The target is a restriction endonuclease type IV Mrr domain-containing protein from Thermofilum sp., possibly just one domain of it: MVADLSPLYAVKATLEKSGFKVLENPTIRGLSGFEHGFDFVAIKEGRRIAISIKRAEPLPIALELAKALDVEDEVIIAVYGTLPFGLQAPGNKGRVKLVEFLEASELEEKLLDALA

The starting binder is a nanobody (VHH): EVQLVESGGGLVQAGDSLRLSCTASGRTGRILLYAWFRQAPGKEREFVSVILTKFQLYDYADSVRGRFSISADSAKNTVYLQMNSLKPEDTAVYYCAVFAFPDHNSHDGDYDSMHWGQGTQVTVSS

Predicted starting complex, target first:
């Protein structure tokens, strides 16, 4: 049973290790009134962060960024694969972050850096 | 509702350039992304390019990266696809599509909120 480490498991474990309370498969009502699903919401001392894991494919990433635009929360999108060049959004750096990874073992360090 | 009109298609030779346009009208304030897709005869519709205008993000399918560029003129509700170094493999009907938040509540994952244009034919002869 050792290390059935999926990206989902790695993200959740890292968030909990950092002291966050983790809600799985939450929805957040956006400014549009539309309810958006995320893989996790992490809560710690008034900080609330929505997290999703997506493959590095143009349309899934673009749609997830549209969801991030419609909520007021911090959003981290963990991208499995090479992040496309044009998807580095300069106008939303602090609130919305894209974190690329090729293996789940990379996620702890990269996610801890994004959480800082 | 949103209406899309594509233009700029035509017949060109390999190596030529074309510029496609897609103009949105109607309730355009809810549009968050524009995309280009194409469909060659006998093939499935495939992704070409996407732009999130309010987020200034864009991307391309690998088959067109470095040859095509997407841009927008927000004042005109228009996006463009500049197609350079065209190849016979680029022959297809090109469709503009938009994702817009719906007027009414709907569940996340309702990708039926994509609106499509009628398409414009691009033919590249060898």
């Amino acid at each position: 049973m050792v290390a059935d480490l999926s990206p989902l498991y790695a993200v959740k474990a890292t968030l909990e290790k950092s002291g966050f309370k983790v809600l799985e498969n939450p929805t957040i009502r956006g400014l549009s009134g539309f309810e958006h699903g995320f893989d996790f919401v992490a809560i710690k001392e008034g900080r609330r962060i929505a997290i999703s894991i997506k493959r590095a494919e143009p349309l899934p990433i673009a749609l997830e960024l549209a969801k991030a635009l419609d909520v007021e929360d911090e959003v981290i999108i963990a991208v499995y694969g090479t992040l496309p060049f044009g998807l580095q959004a300069p106008g939303n750096k602090g609130r919305v972050k894209l974190v690329e990874f090729l293996e789940a073992s990379e996620l702890e360090e990269k996610l801890l850096d994004a959480l800082a | 509702e949103v209406q899309l009109v594509e233009s700029g298609g035509g017949l060109v030779q390999a190596g030529d350039s074309l510029r496609l346009s897609c103009t949105a009208s109607g309730r355009t304030g809810r549009i968050l992304l524009y995309a280009w897709f194409r469909q060659a005869p006998g093939k499935e519709r495939e992704f070409v390019s996407v732009i999130l205008t309010k987020f200034q993000l864009y991307d391309y399918a690998d088959s067109v990266r470095g040859r095509f560029s997407i841009s927008a003129d927000s004042a005109k509700n228009t996006v463009y696809l500049q197609m350079n170094s065209l190849k016979p493999e680029d022959t297809a009907v090109y469709y503009c599509a938009v994702f817009a938040f719906p007027d009414h509540n709907s569940h996340d994952g309702d990708y039926d909120s994509m609106h499509w244009g009628q398409g414009t034919q691009v033919t590249v002869s060898s």

The site centers on a largely hydrophobic helix carrying target P58, L59, I61, A62, L63, L65, A66, L69 and D70, flanked by the segments around target F34 and L87. The nanobody covers it with all three CDRs and framework residue F47. Numbering is sequential along each chain and follows no antibody scheme. Every complex here is modeled, so structures and outcomes alike are predictions, not measurements.

## Design 1: L57M and N105I

L57M with N105I is predicted to be tolerated, with no gain, so the starting nanobody remains the running best. In CDR2, L57 rests against target L65, L87 and A89, whereas methionine only grazes target P90. In CDR3, N105 has no steady partner, and isoleucine just brushes target E35. The contacts don't explain why the lost packing costs so little.

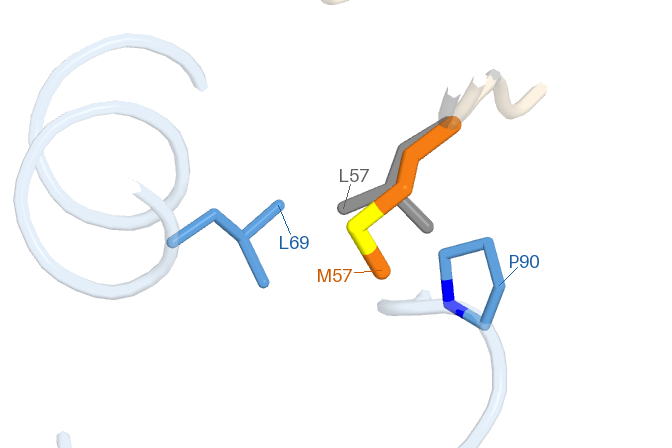
L57M near target L69 and P90, with the old binder overlaid on the new pose; the old side chain is gray, the new one orange and target residues blue. Only one of the repeated predictions is pictured each time, with dashes for its possible hydrogen bonds; some don't hold up in repeat predictions, and the text doesn't count them.

## Design 2: F101I and P102L

The CDR3 pair F101I and P102L comes out neutral and is not kept. Position 101 stays against target D70, while position 102 trades packing on target F34 for a faint touch of S32. The pose shifts, bringing binder K54, F55 and F99 onto target L69, P90 and A66, respectively, and taking binder L57 off target A89. These changes may roughly cancel.

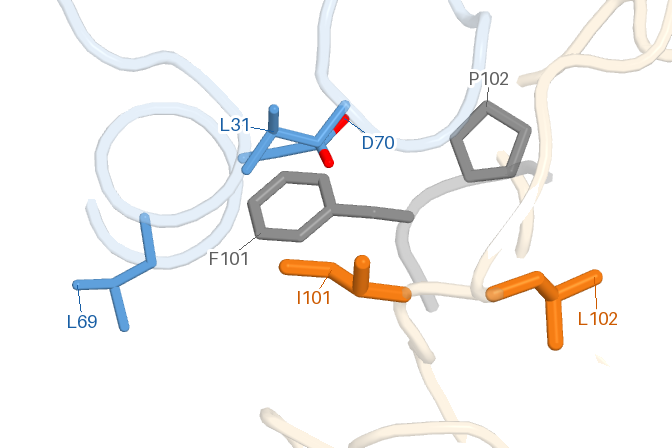
F101I and P102L with target L31, L69 and D70, the old binder overlaid on the new pose.

## Design 3: L33Y

L33Y is disfavored by the calculation and is dropped. In the running best, this CDR1 leucine lies against target A62 and L63, but with tyrosine the nanobody cannot be placed reliably. A larger ring with a polar hydroxyl probably fits poorly so close to the helix.

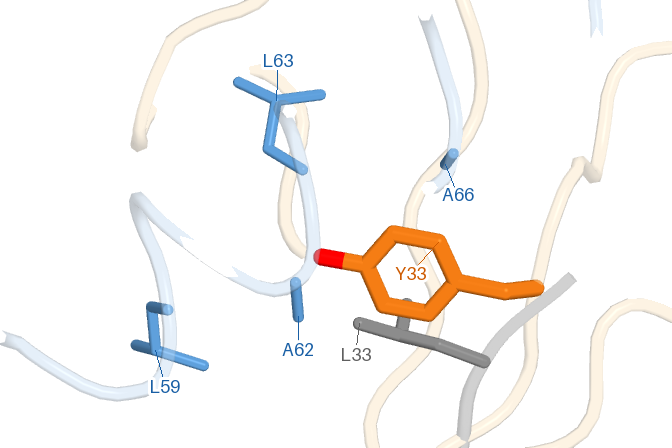
L33Y beside target L59, A62, L63 and A66.

## Design 4: L33F and D59K

Together, L33F and D59K are predicted to be damaging, and neither is kept. Binder L33 normally meets target A62 and L63, and binder D59 meets target P58 and L87. The variant gives no trustworthy complex to inspect. Extra bulk at 33, the reversed charge at 59, or both could be responsible.

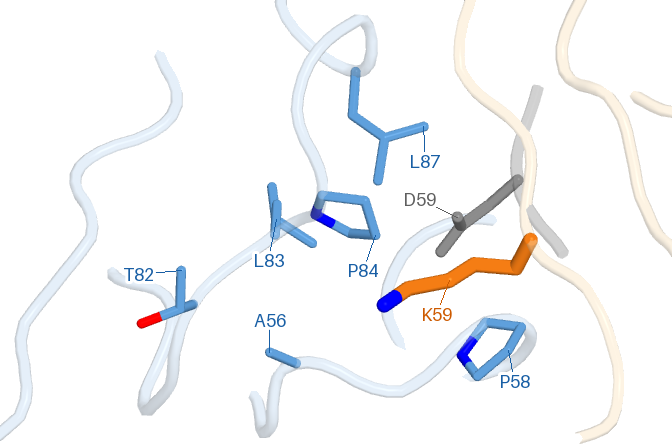
D59K among target A56, P58, T82, L83, P84 and L87.

## Design 5: L52N

The calculation disfavors L52N, so leucine stays. This CDR2 residue covers target A62 and L65, and the binding mode becomes uncertain once it is replaced. Asparagine is close to leucine in size, which suggests that the problem is burying an amide against side chains that cannot hydrogen bond to it.

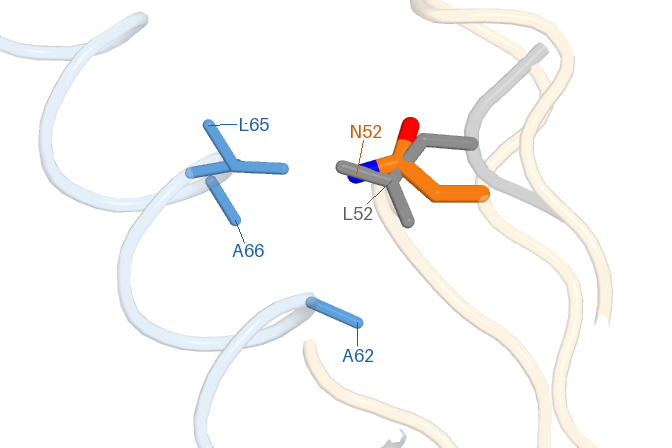
L52N facing target A62, L65 and A66.

## Design 6: V50A and F55I

V50A with F55I is predicted to be damaging and is discarded. In the running best, binder V50 contacts target A62 and binder F55 contacts target L65; the variant has no dependable placement. Both mutations shrink hydrophobic CDR2 side chains and may leave the helix poorly covered, though their effects cannot be separated.

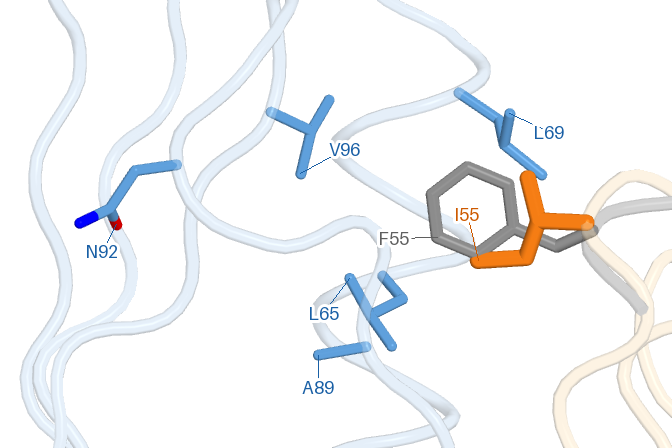
F55I with target L65, L69, A89, N92 and V96.

## Design 7: L52W

L52W is disfavored by the calculation, leaving the running best unchanged. No well-defined interface replaces the one in which leucine meets target A62 and L65. Tryptophan offers plenty of nonpolar surface, so the likely difficulty is fitting its large indole into that space.

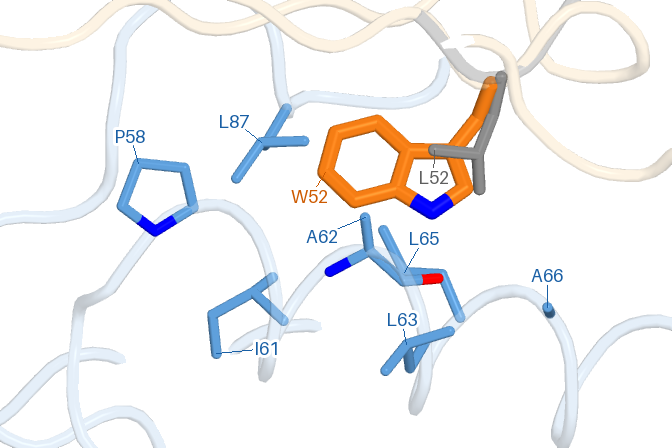
L52W overlaid on the earlier pose, with target P58, I61, A62, L63, L65, A66 and L87.

## Design 8: V50I

V50I is predicted to be tolerated, but brings no advantage and is not carried forward. Valine contacts target A62, while isoleucine contacts target L59 instead. The extra carbon seems merely to exchange one nonpolar contact for another.

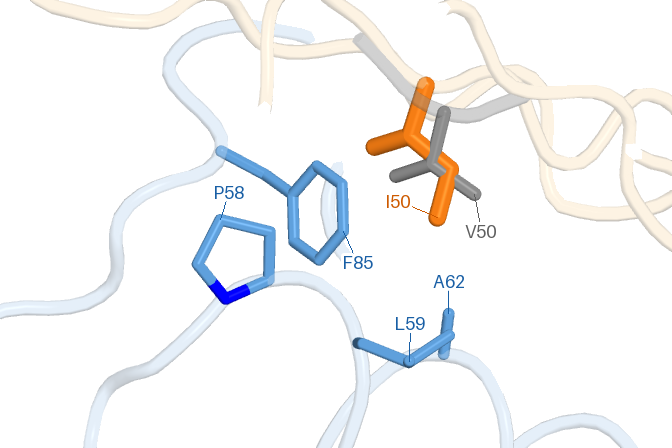
V50I near target P58, L59, A62 and F85.

## Design 9: L57D and D59N

The combination of L57D and D59N is predicted to be damaging and is set aside. Binder L57 sits among target L65, L87 and A89, with binder D59 against target P58 and L87, but the variant's pose is too uncertain to read. A carboxylate in the leucine's greasy surroundings is the more obvious suspect, although neither mutation is tested alone.

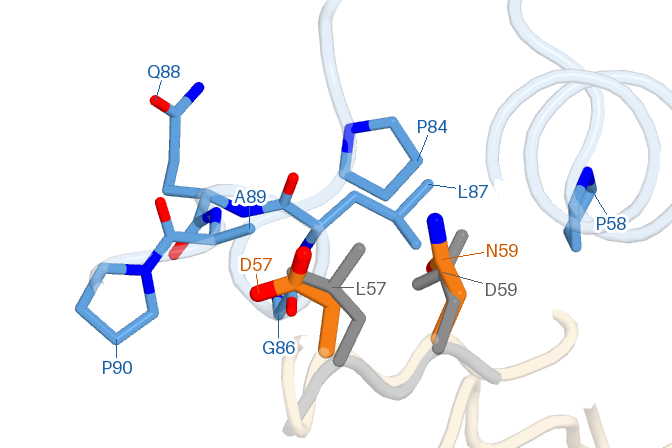
L57D and D59N overlaid on the earlier pose, with target P58, P84 and G86 through P90.

## Design 10: L33D and L52F

L33D with L52F is disfavored by the calculation, and both leucines stay. They share target A62, with binder L33 also reaching target L63 and binder L52 reaching target L65. The double mutant finds no convincing arrangement on the target. Buried charge at 33 and crowding at 52 are both plausible causes.

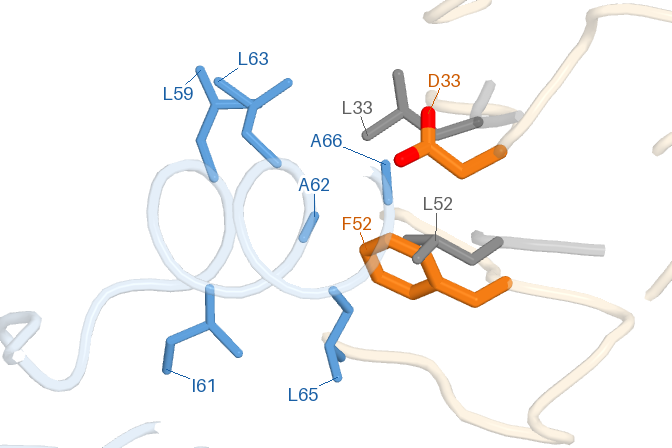
L33D and L52F around target L59, I61, A62, L63, L65 and A66.

## Design 11: L57F

L57F is strongly favored by the calculation and becomes the running best. Leucine contacts target L65, L87 and A89; phenylalanine keeps the first two, gives up A89 and adds target I61 and A62. The ring appears to fill the space between the helix and the neighboring loop more completely.

The pose also shifts, adding contacts from binder F47 to target L59, binder V50 to target P58, and binder K54 to target L69. Part of the large gain may therefore come from reseating the nanobody along the helix.

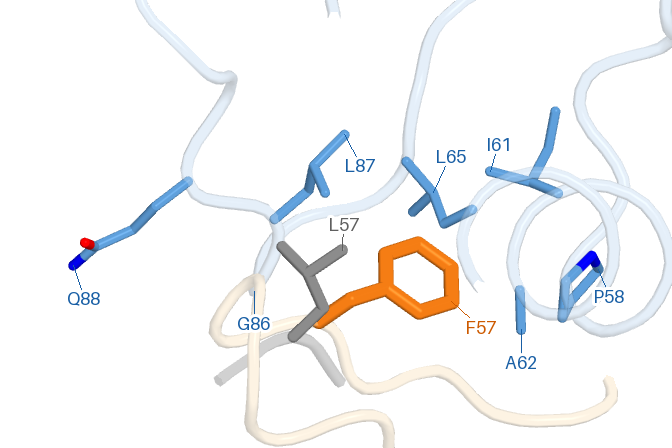
L57F among target P58, I61, A62, L65, G86, L87 and Q88.

## Design 12: H104Y

On the L57F background, H104Y is predicted to be damaging and is not kept. This CDR3 histidine only skims target S32 and G33, and tyrosine makes similarly faint contact with target F34. Binder D59 also gains packing against target L87, so the contacts offer no clear reason for the decline.

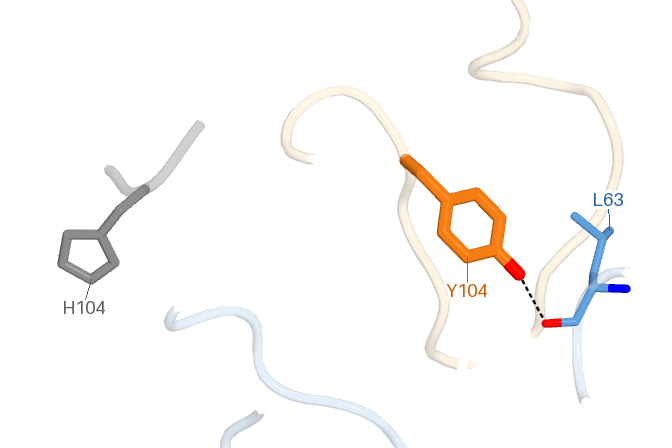
H104Y with target L63, the old binder overlaid on the new pose.

## Design 13: H104Y and H107G

Paired with H107G, H104Y is predicted to be tolerated, and the running best stays as it is. Binder Y104 grazes target S32, while position 107 goes from no steady contact to a light touch of target F34. Comparison with design 12 suggests that glycine offsets the cost of the tyrosine, perhaps by letting CDR3 bend more freely.

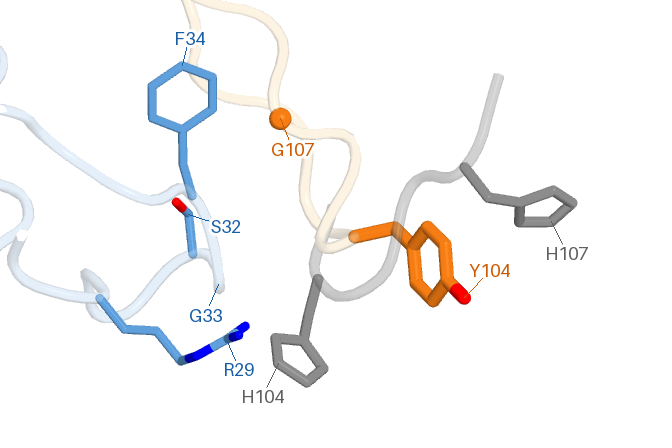
H104Y and H107G near target R29, S32, G33 and F34.

## Design 14: Y58E and F101L

Y58E with F101L is predicted to be advantageous, and both join L57F in the running best. Binder Y58 leans on target G86, whereas glutamate has no steady partner. Binder F101 spans target F34, H36, A66, K67 and D70, while the smaller leucine meets target S32, F34 and D70.

Elsewhere, binder R30 gains a salt bridge to target D70, and binder L52 gains packing against target A62 and A66. Removing the ring at 101 may let these residues settle onto the helix, but the credit belongs to the pair.

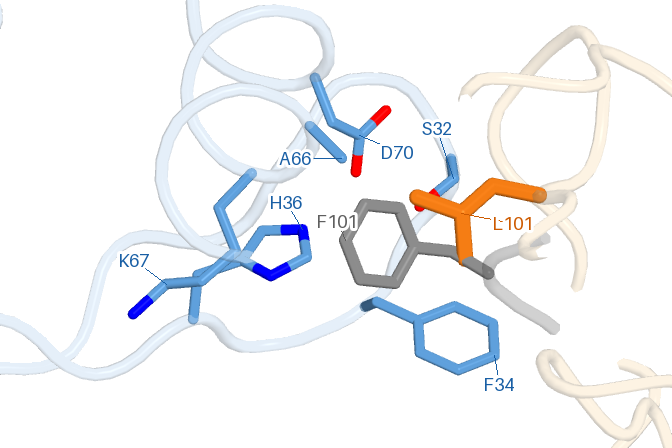
F101L with target S32, F34, H36, A66, K67 and D70.

## Design 15: F55L and N105S

The calculation disfavors F55L with N105S, so neither is retained. Leucine at 55 keeps target L65, L69 and P90 but no longer reaches V96. In the running best, binder N105 hydrogen bonds to target R29 and, backbone to backbone, to target L31; serine only brushes target S32 and G33.

Binder S106 also loses its backbone hydrogen bond with target S32, and binder Y111 comes off target F34. Either shortened side chain could account for the decline.

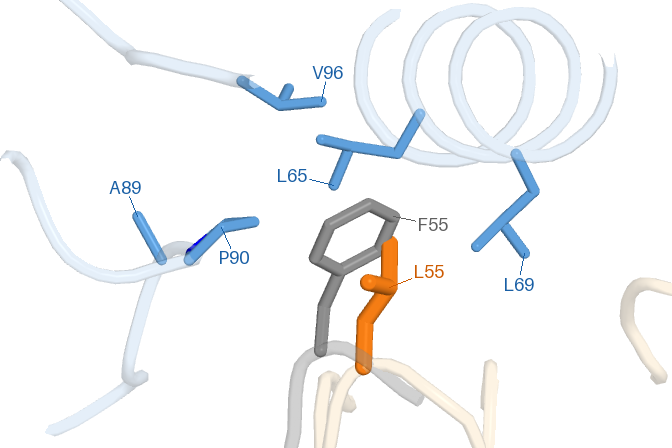
F55L beside target L65, L69, A89, P90 and V96.

## Design 16: L52V and H107G

L52V with H107G is favored by the calculation, and both enter the running best. Leucine at 52 contacts target A62, L65 and A66, while valine keeps only A62. Glycine at 107 gives up the histidine's faint contact with target R29.

Binder L33 now reaches target A66 and binder N105 rests on target G33, although the backbone bond from binder S106 to target S32 is lost, as is the contact of binder S113 with target F34. A compact valine may ease the fit against the helix, and glycine may relax CDR3, but this design cannot separate the two.

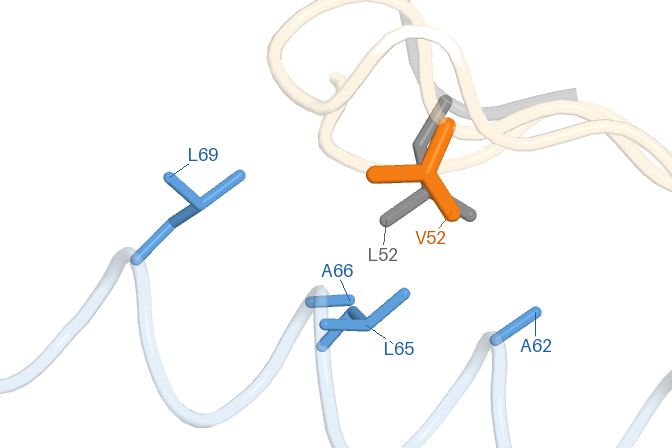
L52V facing target A62, L65, A66 and L69.

## What the predictions favor

The overall best is design 16, which carries L52V, L57F, Y58E, F101L and H107G, has a confidently modeled interface and is strongly favored over the start: EVQLVESGGGLVQAGDSLRLSCTASGRTGRILLYAWFRQAPGKEREFVSVIVTKFQFEDYADSVRGRFSISADSAKNTVYLQMNSLKPEDTAVYYCAVFALPDHNSGDGDYDSMHWGQGTQVTVSS

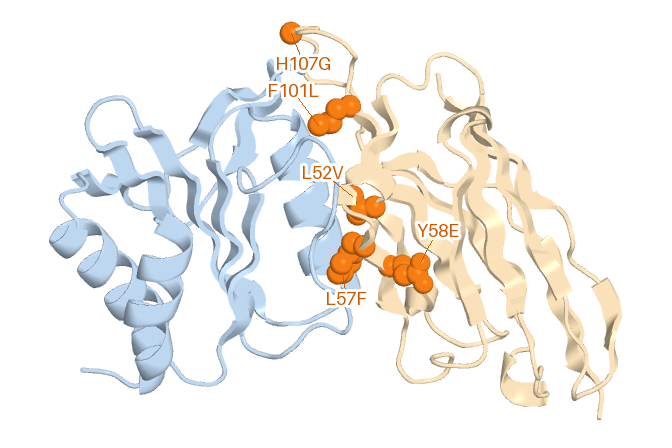
The final complex, with the target pale blue, the binder pale orange and the side chains that differ from the start as orange spheres.

The predictions favor a closely fitted hydrophobic surface over the target helix from P58 to L69, supplied by binder L32, L33, F37, F47, V50, V52, F55, F57 and F99. The clearest single preference is phenylalanine at 57, against target I61, A62 and L65. Binder position 50 accepts valine or isoleucine, 52 suits a modest aliphatic side chain such as valine or leucine, and 33 does best as leucine among the residues tried. Phenylalanine at 55 looks worth keeping, though it is only ever replaced alongside another mutation.

Around that core, the favored design pairs binder R30 with target D70 and lays binder L101, P102, N105 and Y111 over target S32 to F34. Binder E58 and G107 make no steady contact and, like V52 and L101, enter as members of favored pairs.

The calculation argues against asparagine or tryptophan at binder position 52 and tyrosine at 33. With less certainty, because the evidence comes from double mutants, it also argues against charge at 33 or 57 and against shrinking 50 and 55 together.